Reading a nanobody interface with a Porphyromonas DUF4248 protein

The starting design is a 119-residue nanobody that sits against a helix and neighboring loops of its target, a DUF4248 domain-containing protein from Porphyromonas. Every structure here is predicted, and every verdict on binding is computed from those structures rather than measured.

Target sequence: MSQSTQDESYLFLVRAYGVQELAVRYFPDVLPASATRHLTRLICGDGELLNQLTQIGYKRGCRIYTPAMVHLIVRYLGLPQHYIFAED

Starting nanobody: EVQLVESGGGLVKPGGSLRLSCAASGFISDFAQQAWFRQAPGKEREFVSKIKVSGSTYYADSVKGRFTISRDNAKNSLYLQMNSLRAEDTAVYYCARAELSPTVVRVIWGQGTLVTVSS

The predicted pose of the binder on its target:
């Protein structure tokens, strides 16, 4: 039986994350260091995202993403893999 | 608060086409992505397609090549063009938006529109 899903429940908290902490959310099936490299590659490969992140203090090698950075990352890269929006 | 309303569902013969629309109204904030899901009687809701802010699109394997997601940002609308419809596509189709606030990402769902593919 299907149900209507006008549900306002949150899916993901926008807060500060460790760089590796966020990366493993995006790439849960690889080693944490590999996840970090992959997420960093996605960020740096998106010119608009990288430009906006840089304007609010992002630099390669930082250990933490601020809430504002996380907001931008999720806006441009989409949600980490979750049941509701996963392709697979 | 944003509200999503789907339309465009109906009865169509196998091989036919339908175009679904999802209009967003109310206060609209940032969002991370928009998607279509569907739920057939007696089955779990399943992913159909999504589109990210960048414009990148993704499809479930069962609909690739037949369905196309698109959007019109000026009208705050999301679309699903469904071609070569099959009986297996019969379901209630829902649009969804991952709404992005300063503190959370929330999923907002529409009420659904019924698509019936039948001879």
């Amino acid at each position: 039986m299907s149900q209507s899903t006008q549900d306002e429940s949150y899916l993901f908290l926008v807060r500060a994350y460790g760089v590796q902490e966020l990366a493993v959310r995006y790439f849960p099936d690889v080693l944490p260091a590999s996840a970090t490299r992959h997420l960093t590659r996605l960020i740096c490969g998106d010119g608009e995202l990288l430009n906006q992140l840089t304007q609010i203090g992002y630099k390669r090698g930082c250990r933490i993403y601020t809430p504002a950075m996380v907001h931008l990352i999720v806006r441009y890269l989409g949600l980490p893999q979750h049941y509701i929006f996963a392709e697979d | 608060e944003v509200q999503l309303v789907e339309s465009g569902g109906g009865l169509v013969k196998p091989g036919g086409s339908l175009r679904l629309s999802c209009a967003a109204s109310g206060f609209i904030s940032d969002f991370a992505q928009q998607a279509w899901f569907r739920q057939a009687p007696g089955k779990e809701r399943e992913f159909v397609s999504k589109i990210k802010v960048s414009g990148s699109t993704y499809y479930a394997d069962s609909v690739k090549g037949r369905f196309t997601i698109s959007r019109d940002n000026a009208k705050n609308s999301l679309y699903l063009q469904m071609n070569s419809l099959r009986a297996e596509d019969t379901a209630v189709y829902y649009c969804a938006r991952a709404e992005l606030s300063p503190t959370v990402v929330r999923v907002i769902w529409g009420q659904g529109t019924l698509v019936t593919v039948s001879s």

Numbering is sequential along each chain. The binder's Asp30, Val53 and Leu100 meet the target helix at Arg75, while CDR1, CDR3 and framework side chains gather around target Ile84 and Phe85. CDR3 also pairs backbone to backbone with target Leu11, Phe12 and Val14. Each mutant is made from, and compared with, the best nanobody so far, called the template.

In CDR3, Val104 and Arg106 rest on target Tyr10, and Val107 on target Ile84 and Phe85. Is p.Val104Ile + p.Arg106Asn + p.Val107Thr a help to predicted binding, a hindrance, or neither? A hindrance. The mutant cannot be placed reliably, though polar threonine may suit that greasy patch less than valine does.

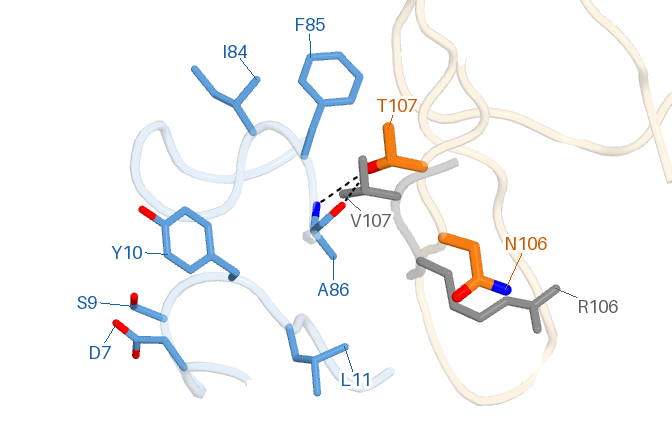
The p.Val107Thr and p.Arg106Asn substitutions, old side chains gray and new ones orange, with target Tyr10, Ile84 and Phe85 in blue. The close-ups each come from a single predicted structure, whose polar contacts are dashed; some don't hold up in repeat predictions, and the text doesn't count them.

Phe31 in CDR1 grazes target Arg75, and binder Val104 leans on target Tyr10. Is p.Phe31Leu + p.Val104Ala good or bad for modelled binding? Bad. No dependable pose emerges; both side chains shrink, so lost packing is one possibility.

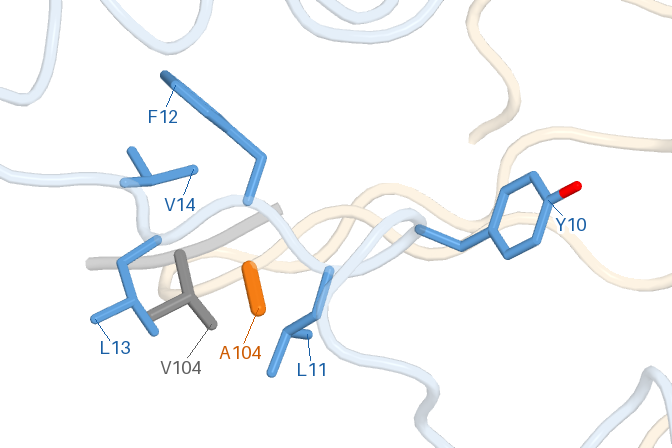
The p.Val104Ala substitution beside target Tyr10 through Val14.

Asp30 in CDR1 forms a salt bridge with target Arg75, and Ala98 in CDR3 touches target Phe85. If we introduce p.Asp30Gln + p.Ala98Lys, should we expect improvement? No, expect a steep decline. The new contacts are uncertain, but glutamine lacks the bridge's negative charge, and lysine may crowd the aromatic ring.

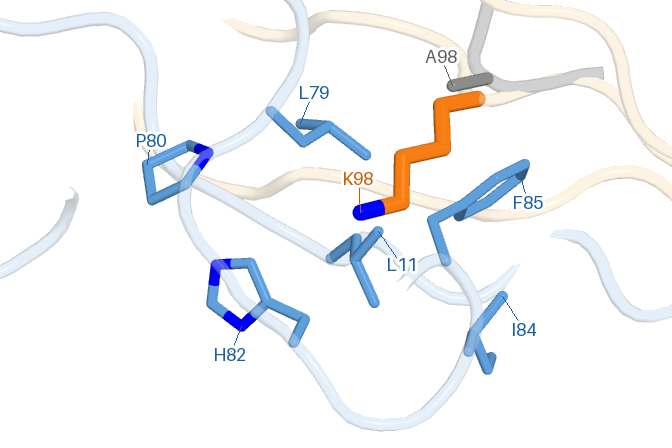
The p.Ala98Lys substitution, laid onto the template's pose, near target Leu79, Ile84 and Phe85.

Gln33 in CDR1 lies against target Phe85, Lys52 in CDR2 touches target Leu77 and hydrogen-bonds to its backbone, and binder Val104 meets target Tyr10. Does p.Gln33Phe + p.Lys52Met + p.Val104Trp enhance predicted affinity over the template? No, it diminishes it. Without a trustworthy pose, added bulk and the loss of lysine's hydrogen bond are both suspects.

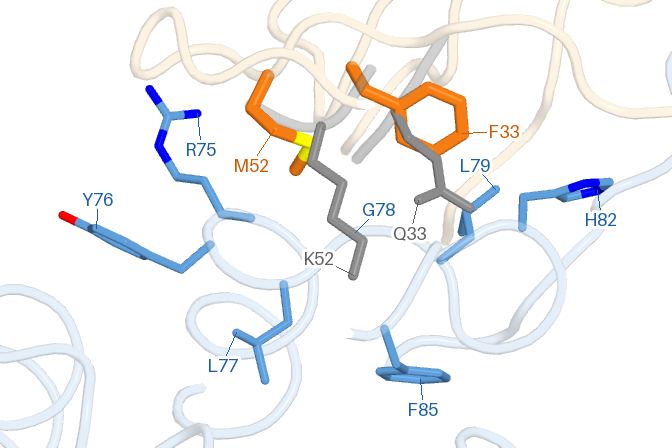
The p.Gln33Phe and p.Lys52Met substitutions with target Leu77 and Phe85.

Tyr58 in CDR2 rests against target Glu87. Does p.Tyr58Asp sacrifice predicted binding strength? No, strength is roughly preserved, and the template stays. Asp58 finds no steady partner, and binder Val53 loses touch with target Arg75. The tyrosine's contact appears to contribute little.

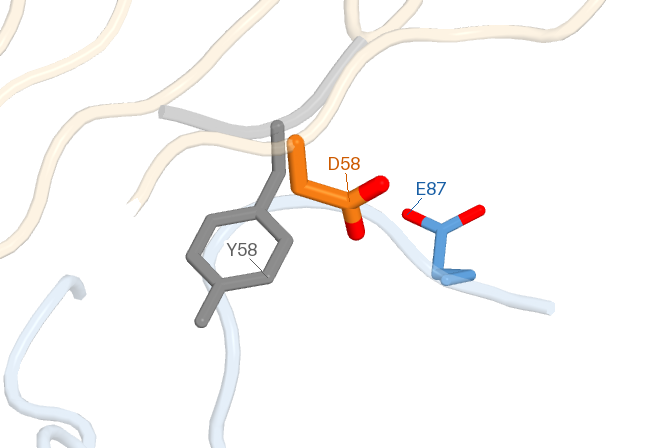
The p.Tyr58Asp substitution with target Glu87.

Ser101 in CDR3 brushes target Val14 and His71, while binder Gln33 and Val104 meet target Phe85 and Tyr10, respectively. What is your verdict on p.Gln33Leu + p.Ser101Gln + p.Val104Met: help, hindrance or neither? A predicted hindrance. The complex is too uncertain for contacts to explain why.

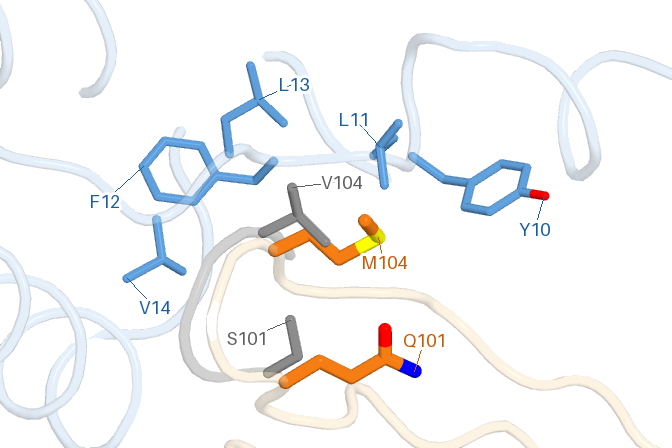
The p.Val104Met and p.Ser101Gln substitutions beside target Tyr10 through Val14.

The binder's Ala98 touches target Phe85, and its Arg106 lies on target Tyr10. Good or bad for computed binding: p.Ala98Gly + p.Arg106Lys? Bad. No reliable placement results. Lysine keeps the charge, so arginine's shape may matter, or glycine may loosen CDR3 while removing a useful methyl group.

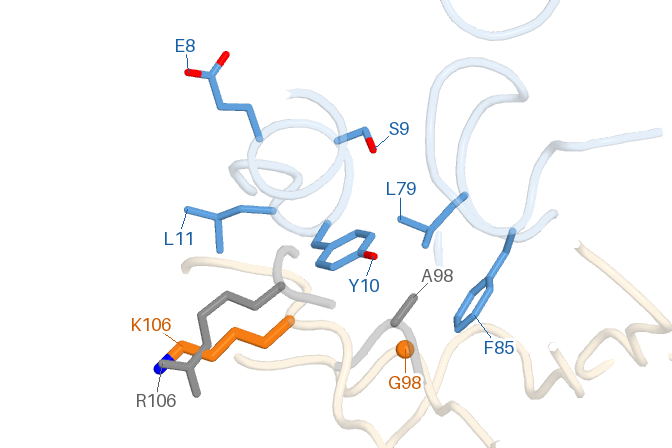
The p.Arg106Lys and p.Ala98Gly substitutions with target Tyr10 and Phe85.

Return to binder Gln33 on target Phe85 and binder Val104 on target Tyr10. Should we expect p.Gln33Phe + p.Val104Phe to improve the binder? No, expect a decline. The geometry is unresolved, but rings need room and the right angle to stack, and these may lack either.

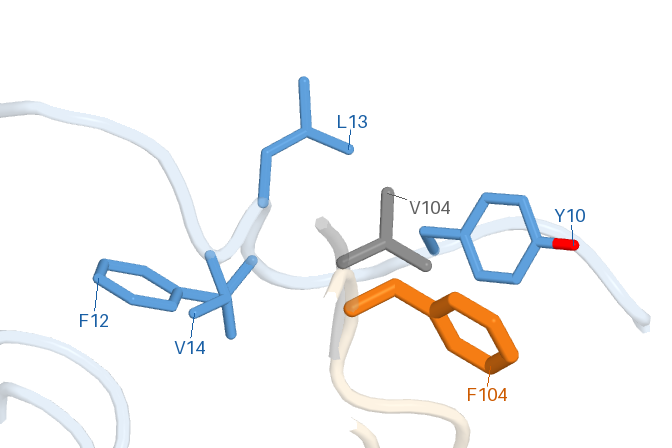
The p.Val104Phe substitution near target Tyr10, Phe12 and Val14.

In CDR3, Leu100 presses on target His71 and Arg75, and Ser101 skims target Val14 and His71. Does p.Leu100Ile + p.Ser101Thr show enhanced predicted affinity? Yes, and it becomes the template. The pose shifts, yet Ile100 keeps the same partners and Thr101 only grazes target Val14, so these contacts explain little. Both new side chains branch near the backbone, which might steady the loop.

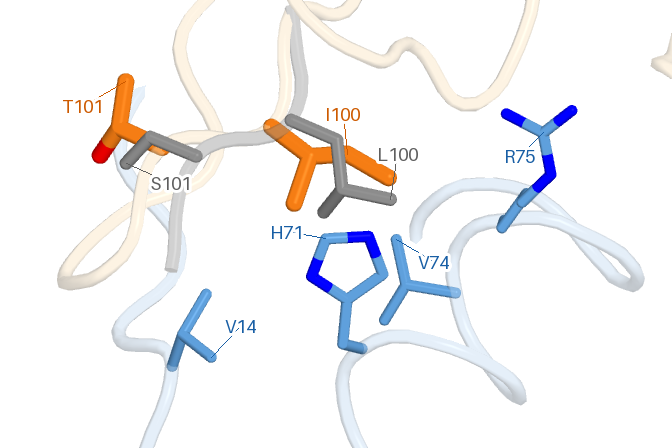
The p.Leu100Ile and p.Ser101Thr substitutions with target Val14, His71 and Arg75.

Thr103 and Val105 in CDR3 pair their backbones with target Val14 and Phe12, respectively, and the valine nestles against target Phe12 and Leu79. Does p.Thr103Asn + p.Val105Leu sacrifice modelled binding strength? Yes, a great deal. No convincing pose remains. Threonine and valine favor an extended backbone, so their replacements may upset the pairing.

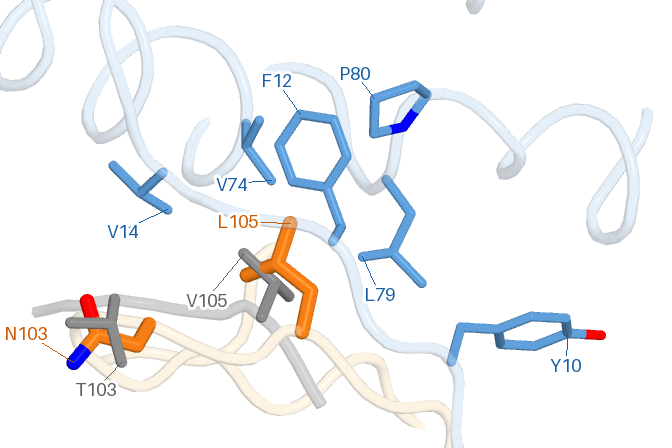
The p.Val105Leu and p.Thr103Asn substitutions with target Phe12, Val14 and Leu79.

In this template's CDR3, Arg97 just reaches target Phe85, and Arg106 rests on target Leu11. Would p.Arg97Ser + p.Arg106His help predicted binding, hinder it, or do neither? It would hinder it. With the placement in doubt, the contacts offer no explanation.

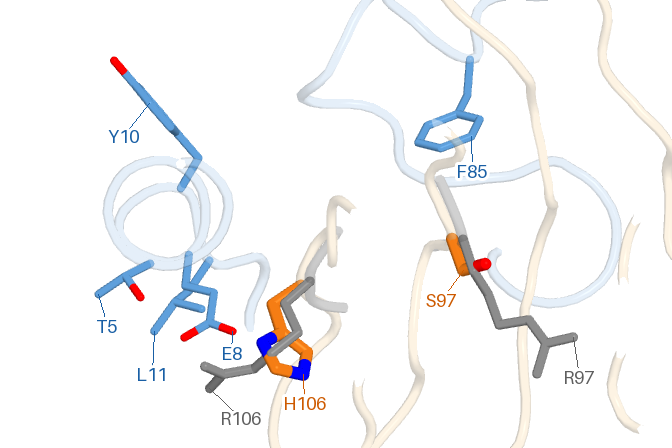
The p.Arg106His and p.Arg97Ser substitutions near target Leu11 and Phe85.

Binder Asp30 now touches target His71 and Arg75, hydrogen-bonding to the first and salt-bridging to the second. Binder Ile100 touches both too, and Ala96 in CDR3 meets target Phe85. Is p.Asp30Glu + p.Ala96Val + p.Ile100His good or bad for predicted binding? Very good, and this mutant becomes the template.

Glu30 keeps the bridge, Val96 adds target Ile84, and His100 adds target Val74. As the pose shifts, binder Lys50 bonds to the backbone of target Ile84, and binder Val53 and Val107 reach target Tyr76 and His82, respectively. Some contacts disappear, including binder Lys52's hydrogen bond. Fuller packing may explain the gain, though no single substitution can claim it.

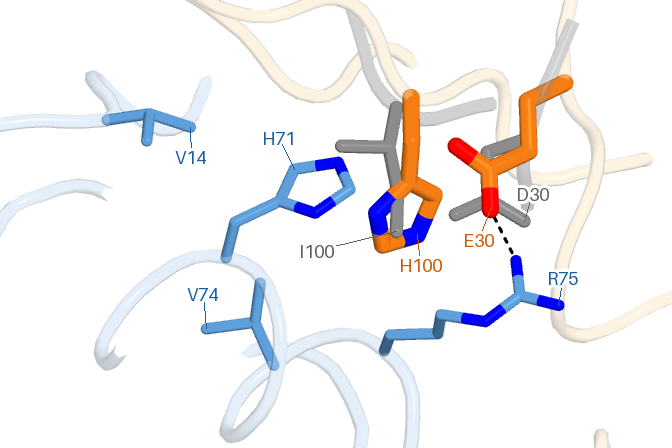
The p.Ile100His and p.Asp30Glu substitutions with target His71, Val74 and Arg75.

Ala35 in CDR1 sits against target Phe85, and binder Val104 now lies on target Leu11. If we introduce p.Ala35Ile + p.Val104Met, should we expect a better binder? No, expect a much poorer one. The mutant has no dependable pose; isoleucine may overfill the space beside the ring, though methionine could also contribute.

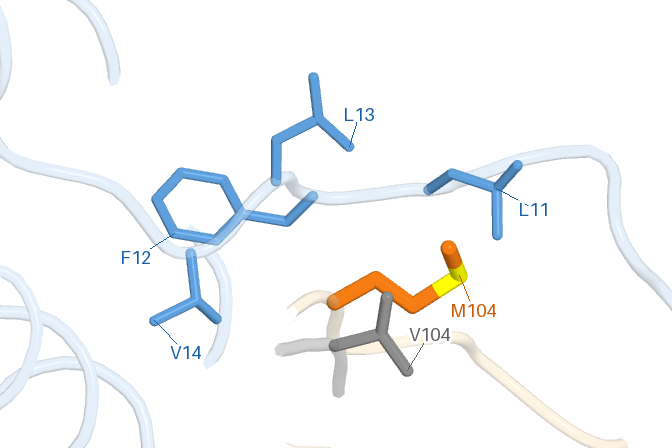
The p.Val104Met substitution beside target Leu11 through Val14.

Binder Glu30 lies along target Arg75 and forms a salt bridge with it. Does p.Glu30Asp enhance computed affinity over the template? Yes, and it is carried forward. Asp30 retains the bridge without the packing, suggesting that the shorter acid fits better. The earlier large gain therefore probably comes from Val96, His100 or both.

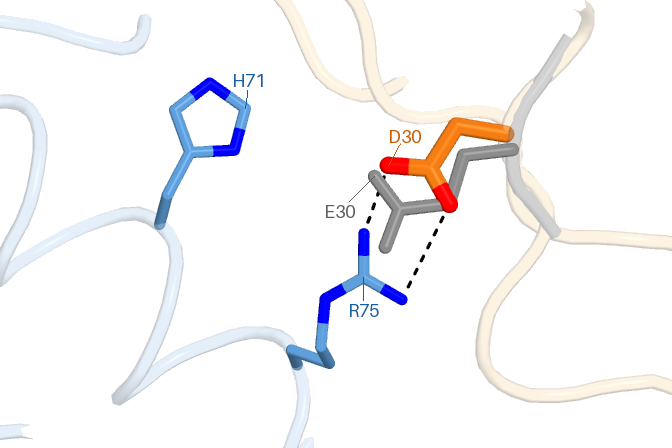
The p.Glu30Asp substitution with target His71 and Arg75.

Binder Gln33 touches target Phe85 and hydrogen-bonds to its backbone, and Val53 in CDR2 covers target Arg75 and Tyr76. Binder His100 contacts target His71, Val74 and Arg75, hydrogen-bonding to the first. Does p.Gln33Glu + p.Val53Ser + p.His100Ile cost predicted binding strength? Yes, heavily.

In a shifted pose, Glu33 touches target Gly78 and Phe85 but bonds to the backbone of target Leu79 instead. Ser53 trades its packing for a bond to the backbone of target Arg75, and Ile100 keeps its neighbors without the hydrogen bond. Binder Lys50 also loses its bond to target Ile84. The new contacts apparently fail to repay the losses.

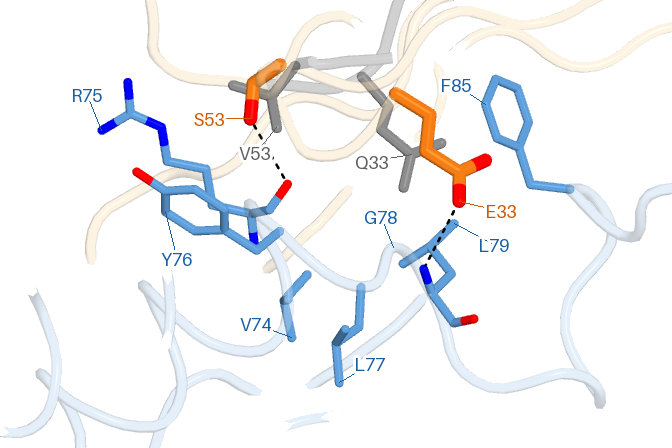
The p.Gln33Glu and p.Val53Ser substitutions with target Arg75, Tyr76, Leu79 and Phe85.

Now leave binder Gln33 alone, and consider Val53 on target Arg75 and Tyr76, with His100 on target His71, Val74 and Arg75. Is p.Val53Ser + p.His100Ile a help, a hindrance or neither? A severe predicted hindrance. No reliable pose results, but this pair evidently suffices for a large decline, perhaps by weakening the hold on the helix.

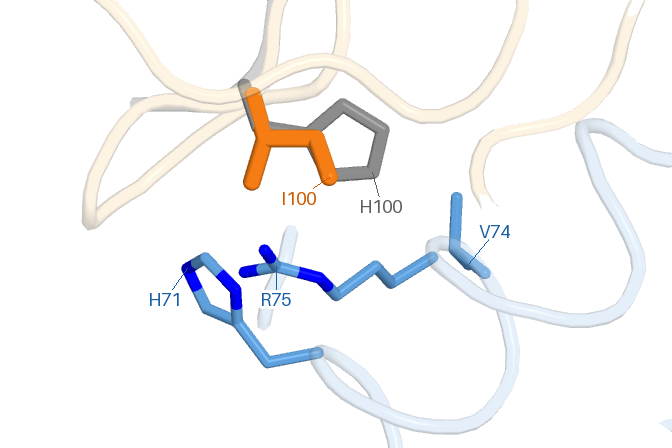
The p.His100Ile substitution with target His71, Val74 and Arg75.

The best design overall is the template left by p.Glu30Asp. It differs from the start by p.Ala96Val + p.Leu100His + p.Ser101Thr and is predicted to bind far better, with a confidently modelled interface.

Its sequence: EVQLVESGGGLVKPGGSLRLSCAASGFISDFAQQAWFRQAPGKEREFVSKIKVSGSTYYADSVKGRFTISRDNAKNSLYLQMNSLRAEDTAVYYCVRAEHTPTVVRVIWGQGTLVTVSS

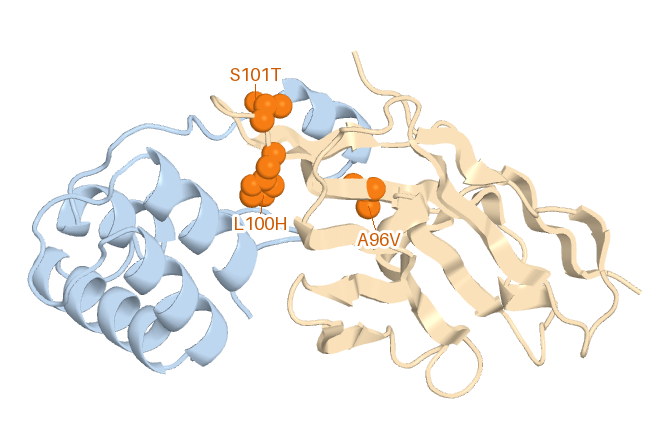
The whole final complex, target pale blue and binder pale orange, with side chains that differ from the start as orange spheres.

What, then, does this target want? Around target Ile84 and Phe85, the predictions favor a snug, mostly nonpolar binder surface: small Ala35 and Ala98, branched Val96 and Val107, and aromatic Phe37 and Trp109. Binder Gln33 and Lys50 add hydrogen bonds to the target backbone, and the lysine forms a salt bridge with target Asp88.

At the target helix, they favor a short acid at binder position 30, valine at 53, and histidine at 100, which both packs and hydrogen-bonds, with Thr101 beside it. Along target Leu11 to Val14, they favor keeping the binder's branched Thr103, Val104 and Val105 and the backbone pairing there. Binder Tyr58 seems dispensable.

The predictions argue against crowding target Phe85, removing the acid opposite target Arg75, giving up binder Val53 and His100 together, or disturbing CDR3 from 103 to 107. These warnings come from combined substitutions, so they apply more firmly to the combinations than to any one residue.